# Antibody Fv mutations against cell division protein ZapA

The target is cell division protein ZapA from unclassified Flavobacteriales.

Target sequence: MEKLNIKISLANRLYPMNVNSSEEKVIRLSASKIEESLKNLRDKYSVKDNQDLLAMCALQLCVKLEKLKATKSLSKQKIIADISEIKKSISNVI

Starting Fv (heavy H: and light L:, each numbered sequentially; target residues take no prefix): VH: EVQLLESGGGLVQPGGSLRLSCAASGFTVGDYEMNWVRQAPGKGLEWVSSISDKSGDTYYADSLKGRFTISRDNSKNTLYLQMNSLRAEDTAVYYCARASKTYFDIWGQGTLVTVSS VL: QSVLTQPPSASGTPGQRVTISCTGTSSLLEKFNLGSWYQQLPGTAPKLLIYGDNKRASGVPNRFSGSKSGTSASLAISGLRSEDFADYYCGTDDFILNASVFGGGTRLEIK

Here is the predicted structure of the unmutated complex.
């Protein structure tokens, strides 16, 4: 798999990294999303300190991740329940 | 000159659906966070939903989870609120509001939604 | 869910000064001056009075002032006039929930 040397800008710092070519697109998208979030937090909340901005961004992302994990678990439970109802319906007809 | 005008309110039965519109003039809706705020008769203001500038990320009050959808159409300069599975407690005047940073600097006149049980 | 608490009513006489309180629990957001105040005249939409804890919106008279101390915000209205009869709401932002929060509102009577 081909490796690429890229530079990612986050919070006014450049981060050189060596990445698989298959991962470059998602890494660049993620960096762009983080930069957009930092800009929005800076503008919306008038925050000057980059450490505060990164902490706020990280907390928001982790909250979203934990909510997504909980939703995915509930969706899995609902699918299992639906399959059980279908199984019952099929058993009653047979 | 900057104005917001809501429309689409009316009487609907419980379980029904309604779509509210908010026409903006004097500014571009995609350049601002746009919000819906509601007020039940004789009650206070309740934030309902927002759509962020540029990115279009959407957020909702927890009590409305899954029933309402905020959206915008930049070509018509219009904000929307799709309301499904309506309940009596959704009866309110619905305002659209433009946010500047963390505060709402422009409000529409509101449109009344009545959910008759 | 963040909660902003306001007294349900307040009153004063013309020419007096009245203060409306708003108490919240969002400690991280207190650092960033996120308080706002809105006036809602009878039968009308809300109107922004104060943003950034203490800054007046355009066209708002200087007899309206905002302040913050700890977990409490205040709207002061000096030189009360009969047209100040309205409901007043404090507001703030919850960056964790990506939600805006309003107080329950204070009905100001001019006697």
């Amino acid at each position: 798999m081909e490796k690429l040397n890229i530079k990612i800008s986050l919070a006014n710092r450049l981060y050189p990294m060596n990445v698989n070519s298959s991962e470059e697109k998602v890494i660049r998208l993620s960096a762009s999303k983080i930069e957009e979030s930092l800009k929005n937090l800076r503008d919306k909340y008038s925050v000057k300190d980059n450490q505060d901005l990164l902490a706020m961004c990280a907390l928001q992302l982790c909250v979203k991740l934990e909510k997504l994990k909980a939703t995915k678990s509930l969706s899995k439970q609902k699918i299992i329940a639906d399959i059980s109802e279908i199984k019952k319906s099929i058993s009653n007809v047979i | 000159e900057v104005q917001l005008l809501e429309s689409g309110g009316g009487l609907v039965q419980p379980g029904g659906s309604l779509r509210l519109s908010c026409a903006a003039s004097g500014f571009t809706v995609g350049d601002y966070e746009m919000n819906w705020v509601r007020q039940a008769p004789g009650k206070g203001l309740e934030w309902v939903s927002s759509i962020s500038d540029k990115s279009g990320d959407t957020y909702y009050a927890d009590s409305l989870k899954g029933r309402f959808t905020i959206s915008r159409d930049n070509s018509k300069n219009t904000l929307y609120l799709q309301m499904n599975s309506l309940r009596a407690e959704d009866t309110a005047v619905y305002y659209c509001a433009r946010a500047s940073k963390t505060y709402f600097d422009i409000w529409g006149q509101g449109t009344l939604v009545t959910v008759s049980s | 869910q963040s909660v902003l608490t306001q007294p349900p009513s307040a009153s004063g006489t013309p020419g007096q000064r009245v203060t409306i309180s708003c108490t919240g629990t969002s400690s991280l957001l207190e650092k960033f001056n996120l308080g706002s105040w809105y006036q809602q005249l009878p039968g009308t939409a809300p109107k922004l009075l104060i943003y950034g804890d203490n800054k007046r919106a355009s066209g708002v008279p200087n007899r309206f002032s905002g302040s913050k101390s700890g977990t409490s915000a205040s709207l002061a209205i000096s030189g009360l006039r009969s047209e100040d009869f309205a409901d007043y709401y404090c507001g703030t932002d919850d960056f964790i929930l990506n939600a805006s929060v309003f107080g329950g509102g204070t009905r100001l009577e001019i006697k």

All structures and binding outcomes here are computer predictions, not measurements.

## Trial 1: L:L34I

L:L34I likely leaves binding neither tighter nor looser. Both isomers rest against Y45 from CDR-L1, so the hydrophobic contact survives. The starting sequence remains the working design.

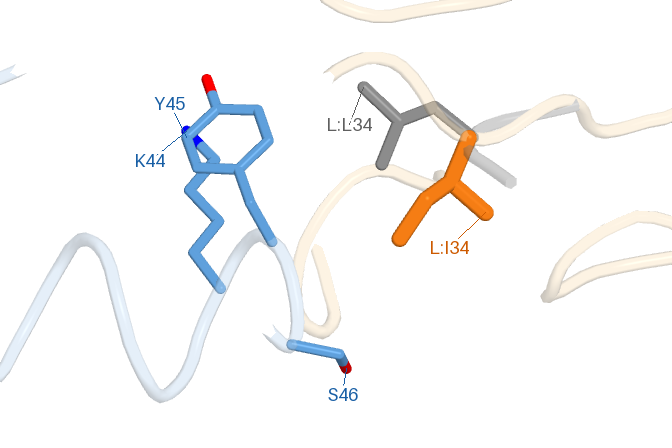
L:L34I near K44, Y45 and S46, with the old side chain gray, the new one orange and target residues blue. The close-ups each come from a single predicted structure, whose polar contacts are dashed; the text follows the consensus of the predictions, so the two can differ.

## Trial 2: H:K101D

With H:K101D, predicted binding deteriorates. The CDR-H3 lysine lies against K44 and hydrogen-bonds to S46, whereas the variant cannot be placed reliably. A short, acidic side chain probably cannot replace those contacts, and the lysine stays.

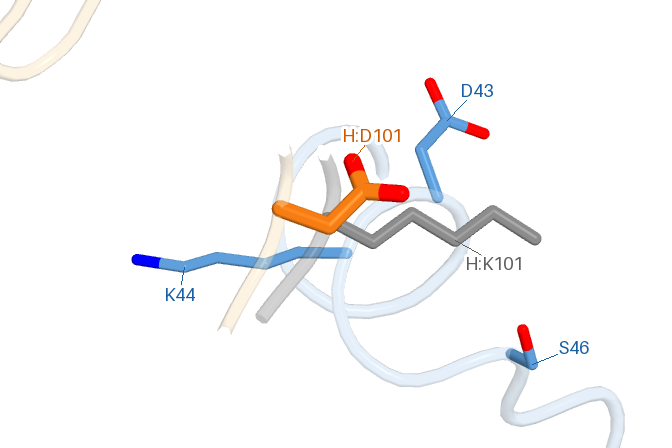
H:K101D near D43, K44 and S46.

## Trial 3: H:E33T

H:E33T yields a binder expected to grip just as firmly as the working design. Threonine gives up the CDR-H1 salt bridge to K44 and forms nothing lasting instead, suggesting that this bridge contributes little. The mutation is not kept.

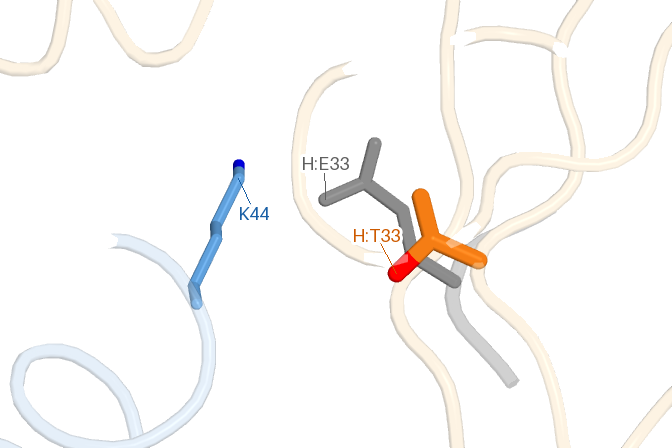
H:E33T near K44.

## Trial 4: H:S55T, L:F32D, L:F95L

Together, H:S55T, L:F32D and L:F95L are predicted to be strongly unfavorable and are dropped. H:S55 only grazes E36, but L:F32 covers V47 and M56, and L:F95 meets Y45, M56 and Q60. The variant has no dependable placement. Losing aromatic rings from this largely nonpolar patch is a plausible cause, though no mutation is isolated.

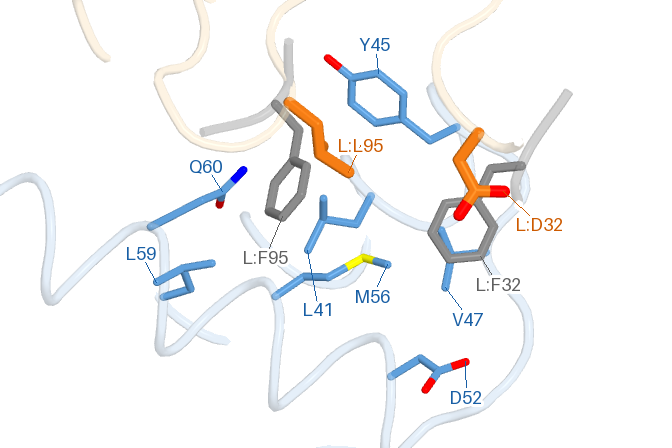
L:F95L and L:F32D near Y45, V47, M56 and Q60.

## Trial 5: L:L29H

For L:L29H, modelled binding holds steady. Neither residue at this CDR-L1 position keeps contact with the target, which fits the result. The working design is unchanged.

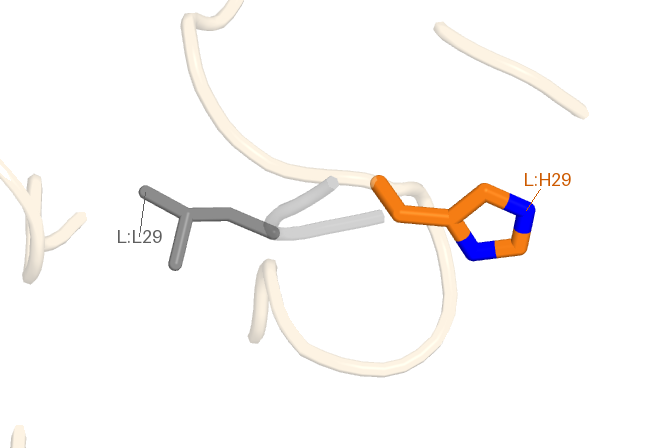
L:L29H, with the old binder laid onto the new pose and no target residue close enough to draw.

## Trial 6: H:E33Q

H:E33Q likely makes the binder no tighter or looser, and is not kept. The salt bridge to K44 becomes a neutral hydrogen bond. As with threonine, the charge appears dispensable.

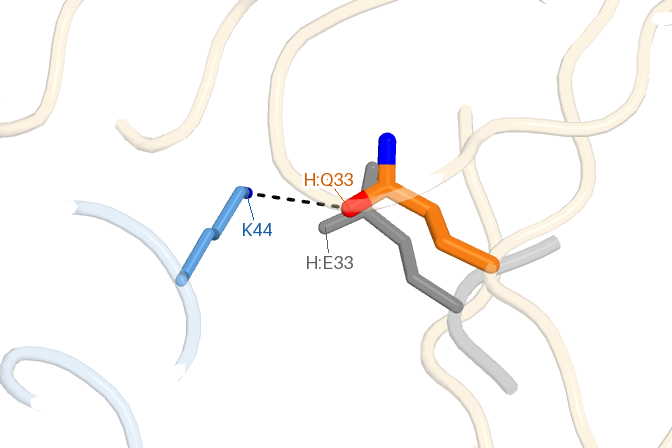
H:E33Q near K44.

## Trial 7: H:E33L, H:T102D, L:F95N

With H:E33L, H:T102D and L:F95N, predicted binding deteriorates sharply, and the model finds no convincing complex. Earlier H:E33 replacements are tolerated, so suspicion falls on the others: aspartate puts a charge where H:T102 leans on K44 and Y45, and asparagine removes the L:F95 ring from Y45 and M56. None is retained.

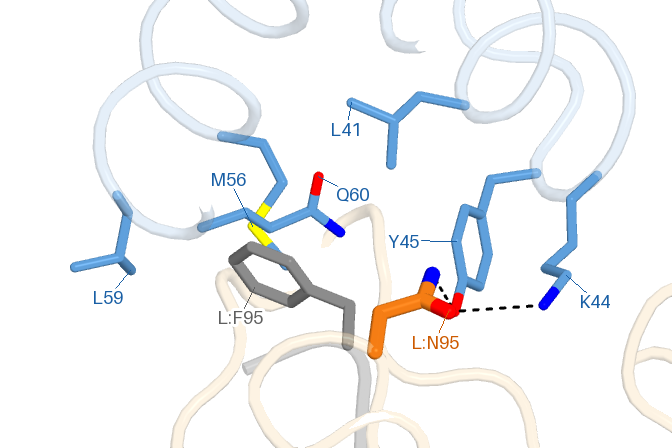
L:F95N near Y45, M56 and Q60.

## Trial 8: L:G35I, L:D53N, L:I96V

L:G35I, L:D53N and L:I96V yield a binder expected to hold on about as firmly as before. The first two, in CDR-L1 and CDR-L2, have no persistent target contact in either form. In CDR-L3, the smaller valine still reaches the hydrophobic L59 and V63. The working design stands.

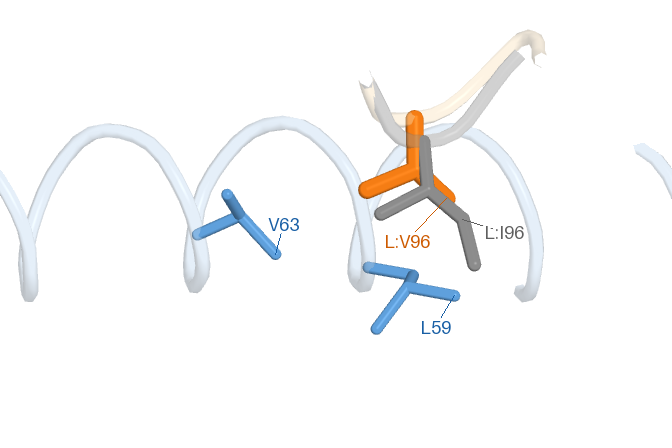
L:I96V near L59 and V63.

## Trial 9: H:S55R, L:F32V, L:I96K

The computed effect of H:S55R, L:F32V and L:I96K is strongly unfavorable, and the set is discarded. The variant's position is uncertain, so only the original contacts offer clues. Valine may be too small to span V47 and M56, lysine brings charge to L59 and V63, and arginine adds bulk near E36.

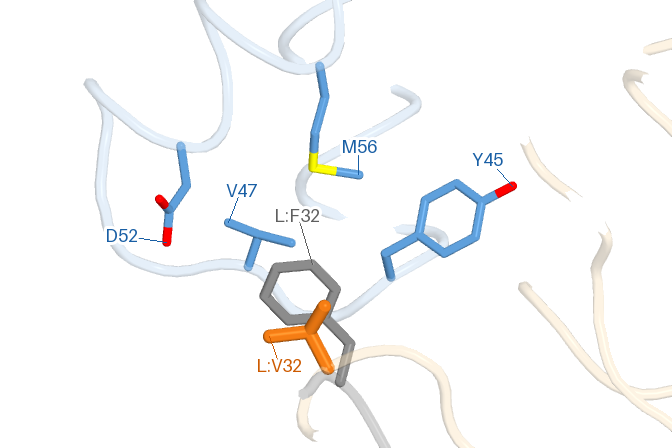
L:F32V near Y45, V47, D52 and M56, with the variant laid onto the earlier design's pose.

## Trial 10: L:D93H, L:L97F, L:N98W

With L:D93H, L:L97F and L:N98W, all in CDR-L3, predicted binding improves. Histidine trades the salt bridge to K44 for close packing, keeps the Y45 contacts and adds a backbone hydrogen bond to Y45. Phenylalanine lies against V63 and K67, where leucine only brushes K67. Tryptophan spreads over N40, L41, K44 and Y45, where asparagine just skims Q60.

Elsewhere, H:K101 gains a backbone hydrogen bond to K44 and L:F32 reaches Y45, while H:T102 loses Y45, L:F95 loses its packing against Q60, and H:D57 nears the like-charged E36. Broader aromatic coverage plausibly outweighs these costs. This becomes the working design.

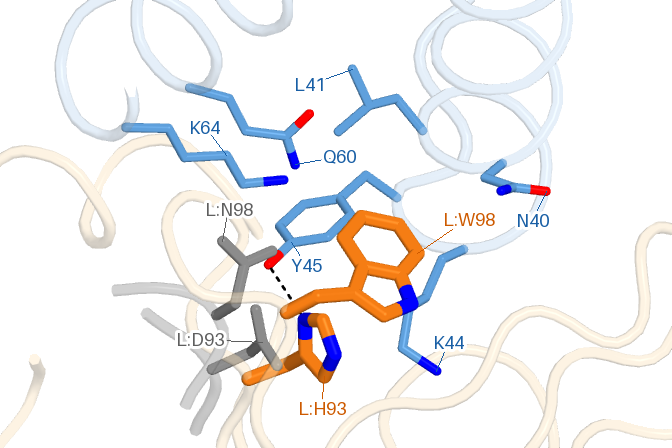
L:D93H and L:N98W near N40, L41, K44, Y45 and Q60.

## Trial 11: L:L29I

L:L29I likely makes a tighter binder and is carried forward. Isoleucine itself only grazes L59, but H:T102 regains Y45 and L:F32 now meets D52. The benefit may therefore be indirect, through a small shift in how the loops sit.

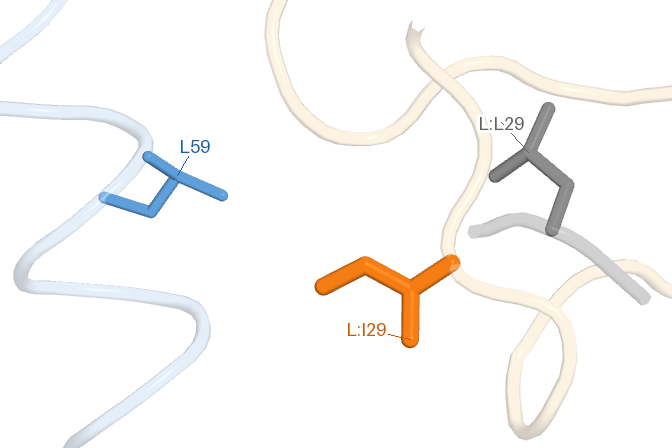
L:L29I near L59.

## Trial 12: L:H93D, L:F97L, L:W98N

With the reversions L:H93D, L:F97L and L:W98N, modelled binding deteriorates greatly. The salt bridge to K44 returns, but the aromatic contacts with N40, L41, K44 and V63 go, as do the H:K101 backbone bond and the contact of L:F95 with L41. Packing seems worth more here than the ion pair, and the aromatic trio stays.

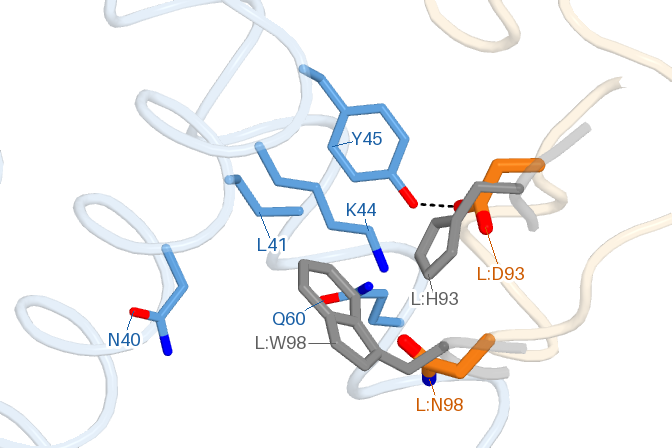
L:H93D and L:W98N near N40, L41, K44, Y45 and Q60.

## Trial 13: H:T102Y, L:H93L, L:W98S

H:T102Y, L:H93L and L:W98S yield a binder expected to grip far less firmly, with no trustworthy bound arrangement. All three original residues touch K44. Tyrosine may crowd the site, leucine has no side-chain group for hydrogen bonding to Y45, and serine cannot cover what tryptophan does. The set is dropped.

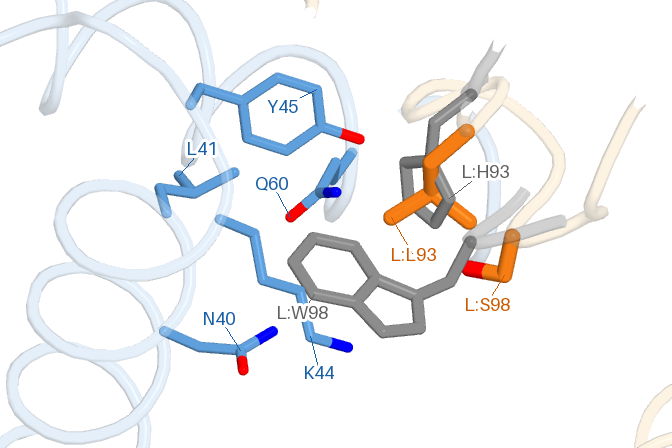
L:H93L and L:W98S near N40, L41, K44 and Y45.

## Trial 14: H:D57T, H:T102I, L:K31R

H:D57T, H:T102I and L:K31R are collectively unfavorable in the prediction and are not adopted. In CDR-H2, threonine replaces a likely repulsion from E36 with a hydrogen bond. However, H:I102 keeps K44 without Y45, L:R31 fails to hold lysine's salt bridge to D52, and L:F32 also loses D52. These losses probably outweigh the new bond.

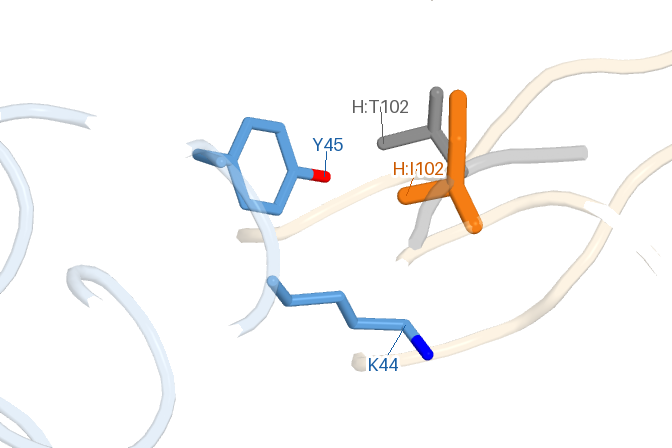
H:T102I near K44 and Y45.

## Trial 15: H:G30S, L:N33M, L:L34I

For H:G30S, L:N33M and L:L34I, computed binding improves, and all three enter the working design. The first two, in CDR-H1 and CDR-L1, make no lasting target contact before or after. L:I34 sits against Y45, which leucine by now only brushes, while L:F97 loses K67. The closer Y45 contact may help, but L:L34I alone is neutral in trial 1, so the source of the gain is unresolved.

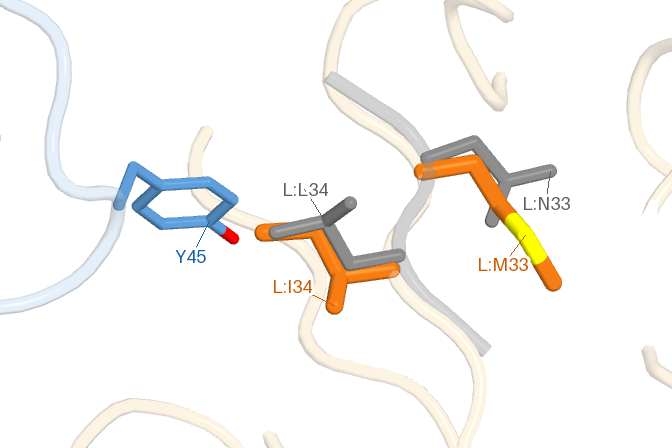
L:L34I and L:N33M near Y45.

## Trial 16: L:F32L, L:D94L, L:W98E

L:F32L, L:D94L and L:W98E likely make a much looser binder and are rejected. L:L32 retains M56 but loses Y45, V47 and D52, while either residue at L:94 only skims Y45. L:E98 leaves N40, L41 and K44 for a salt bridge with K64, and H:K101 loses its hydrogen bonds to K44 and S46. Again, an ion pair appears to be a poor exchange for aromatic packing.

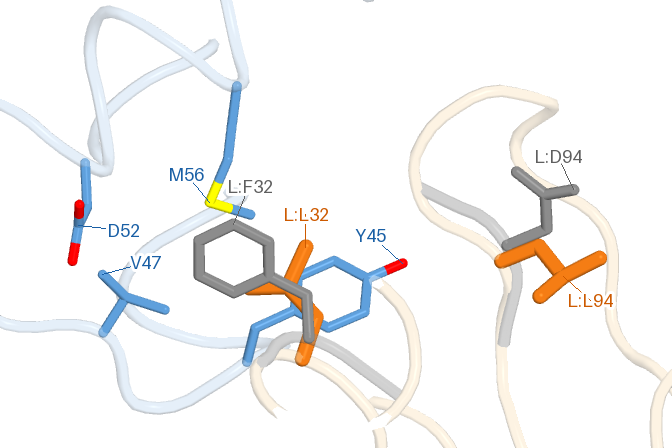
L:F32L and L:D94L near Y45, V47, D52 and M56.

## Trial 17: L:F97L

With L:F97L, predicted binding holds steady. Leucine gives up the V63 contact and merely brushes K67, suggesting that this ring matters less than the other changes from trial 10. The working design keeps phenylalanine.

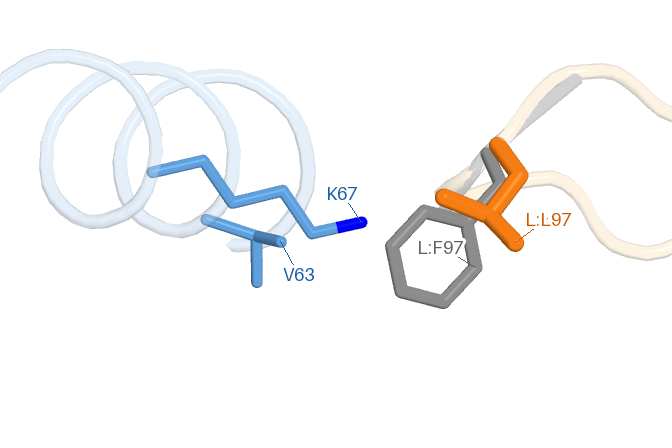
L:F97L near V63 and K67.

## Trial 18: L:W98T

L:W98T yields a binder expected to grip less firmly. Threonine only grazes Q60 and K64, abandoning N40, L41 and K44, and L:H93 stops packing against K44. This single mutation supports a contribution from the large indole ring itself, which is retained.

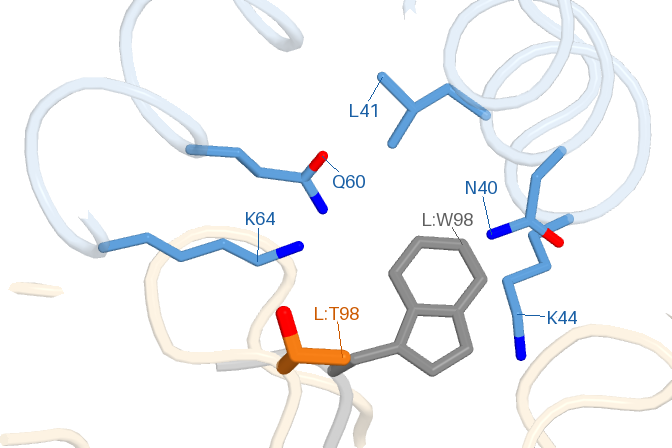
L:W98T near N40, L41, K44, Q60 and K64.

## Final design

The best design is that of trial 15, carrying H:G30S, L:L29I, L:N33M, L:L34I, L:D93H, L:L97F and L:N98W. It is predicted to bind far better than the start, with moderate confidence in the modelled interface.

Final sequence: VH: EVQLLESGGGLVQPGGSLRLSCAASGFTVSDYEMNWVRQAPGKGLEWVSSISDKSGDTYYADSLKGRFTISRDNSKNTLYLQMNSLRAEDTAVYYCARASKTYFDIWGQGTLVTVSS VL: QSVLTQPPSASGTPGQRVTISCTGTSSLIEKFMIGSWYQQLPGTAPKLLIYGDNKRASGVPNRFSGSKSGTSASLAISGLRSEDFADYYCGTHDFIFWASVFGGGTRLEIK

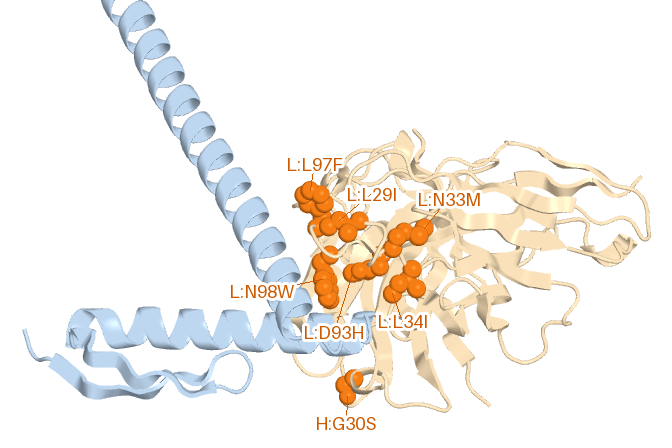
The whole final complex, with the target pale blue, the binder pale orange and side chains that differ from the start as orange spheres.

## What the predictions favor

The predictions favor a binder that surrounds K44 and Y45 and covers the nonpolar helical surface beside them. Single mutations give the clearest support for a large aromatic at L:98, over N40, L41 and K44; lysine over aspartate at H:101, beside K44 and S46; and isoleucine at L:29.

Combined mutations suggest keeping phenylalanines at L:32 and L:95 around Y45 and M56, a hydrogen-bonding histidine at L:93, a compact threonine at H:102, an aliphatic residue at L:96 for L59 and V63, and lysine at L:31 for D52. H:33 and L:97 tolerate the replacements tried singly.

The changes to avoid are shrinking the central aromatics, placing charge against hydrophobic patches and giving up broad packing for a salt bridge.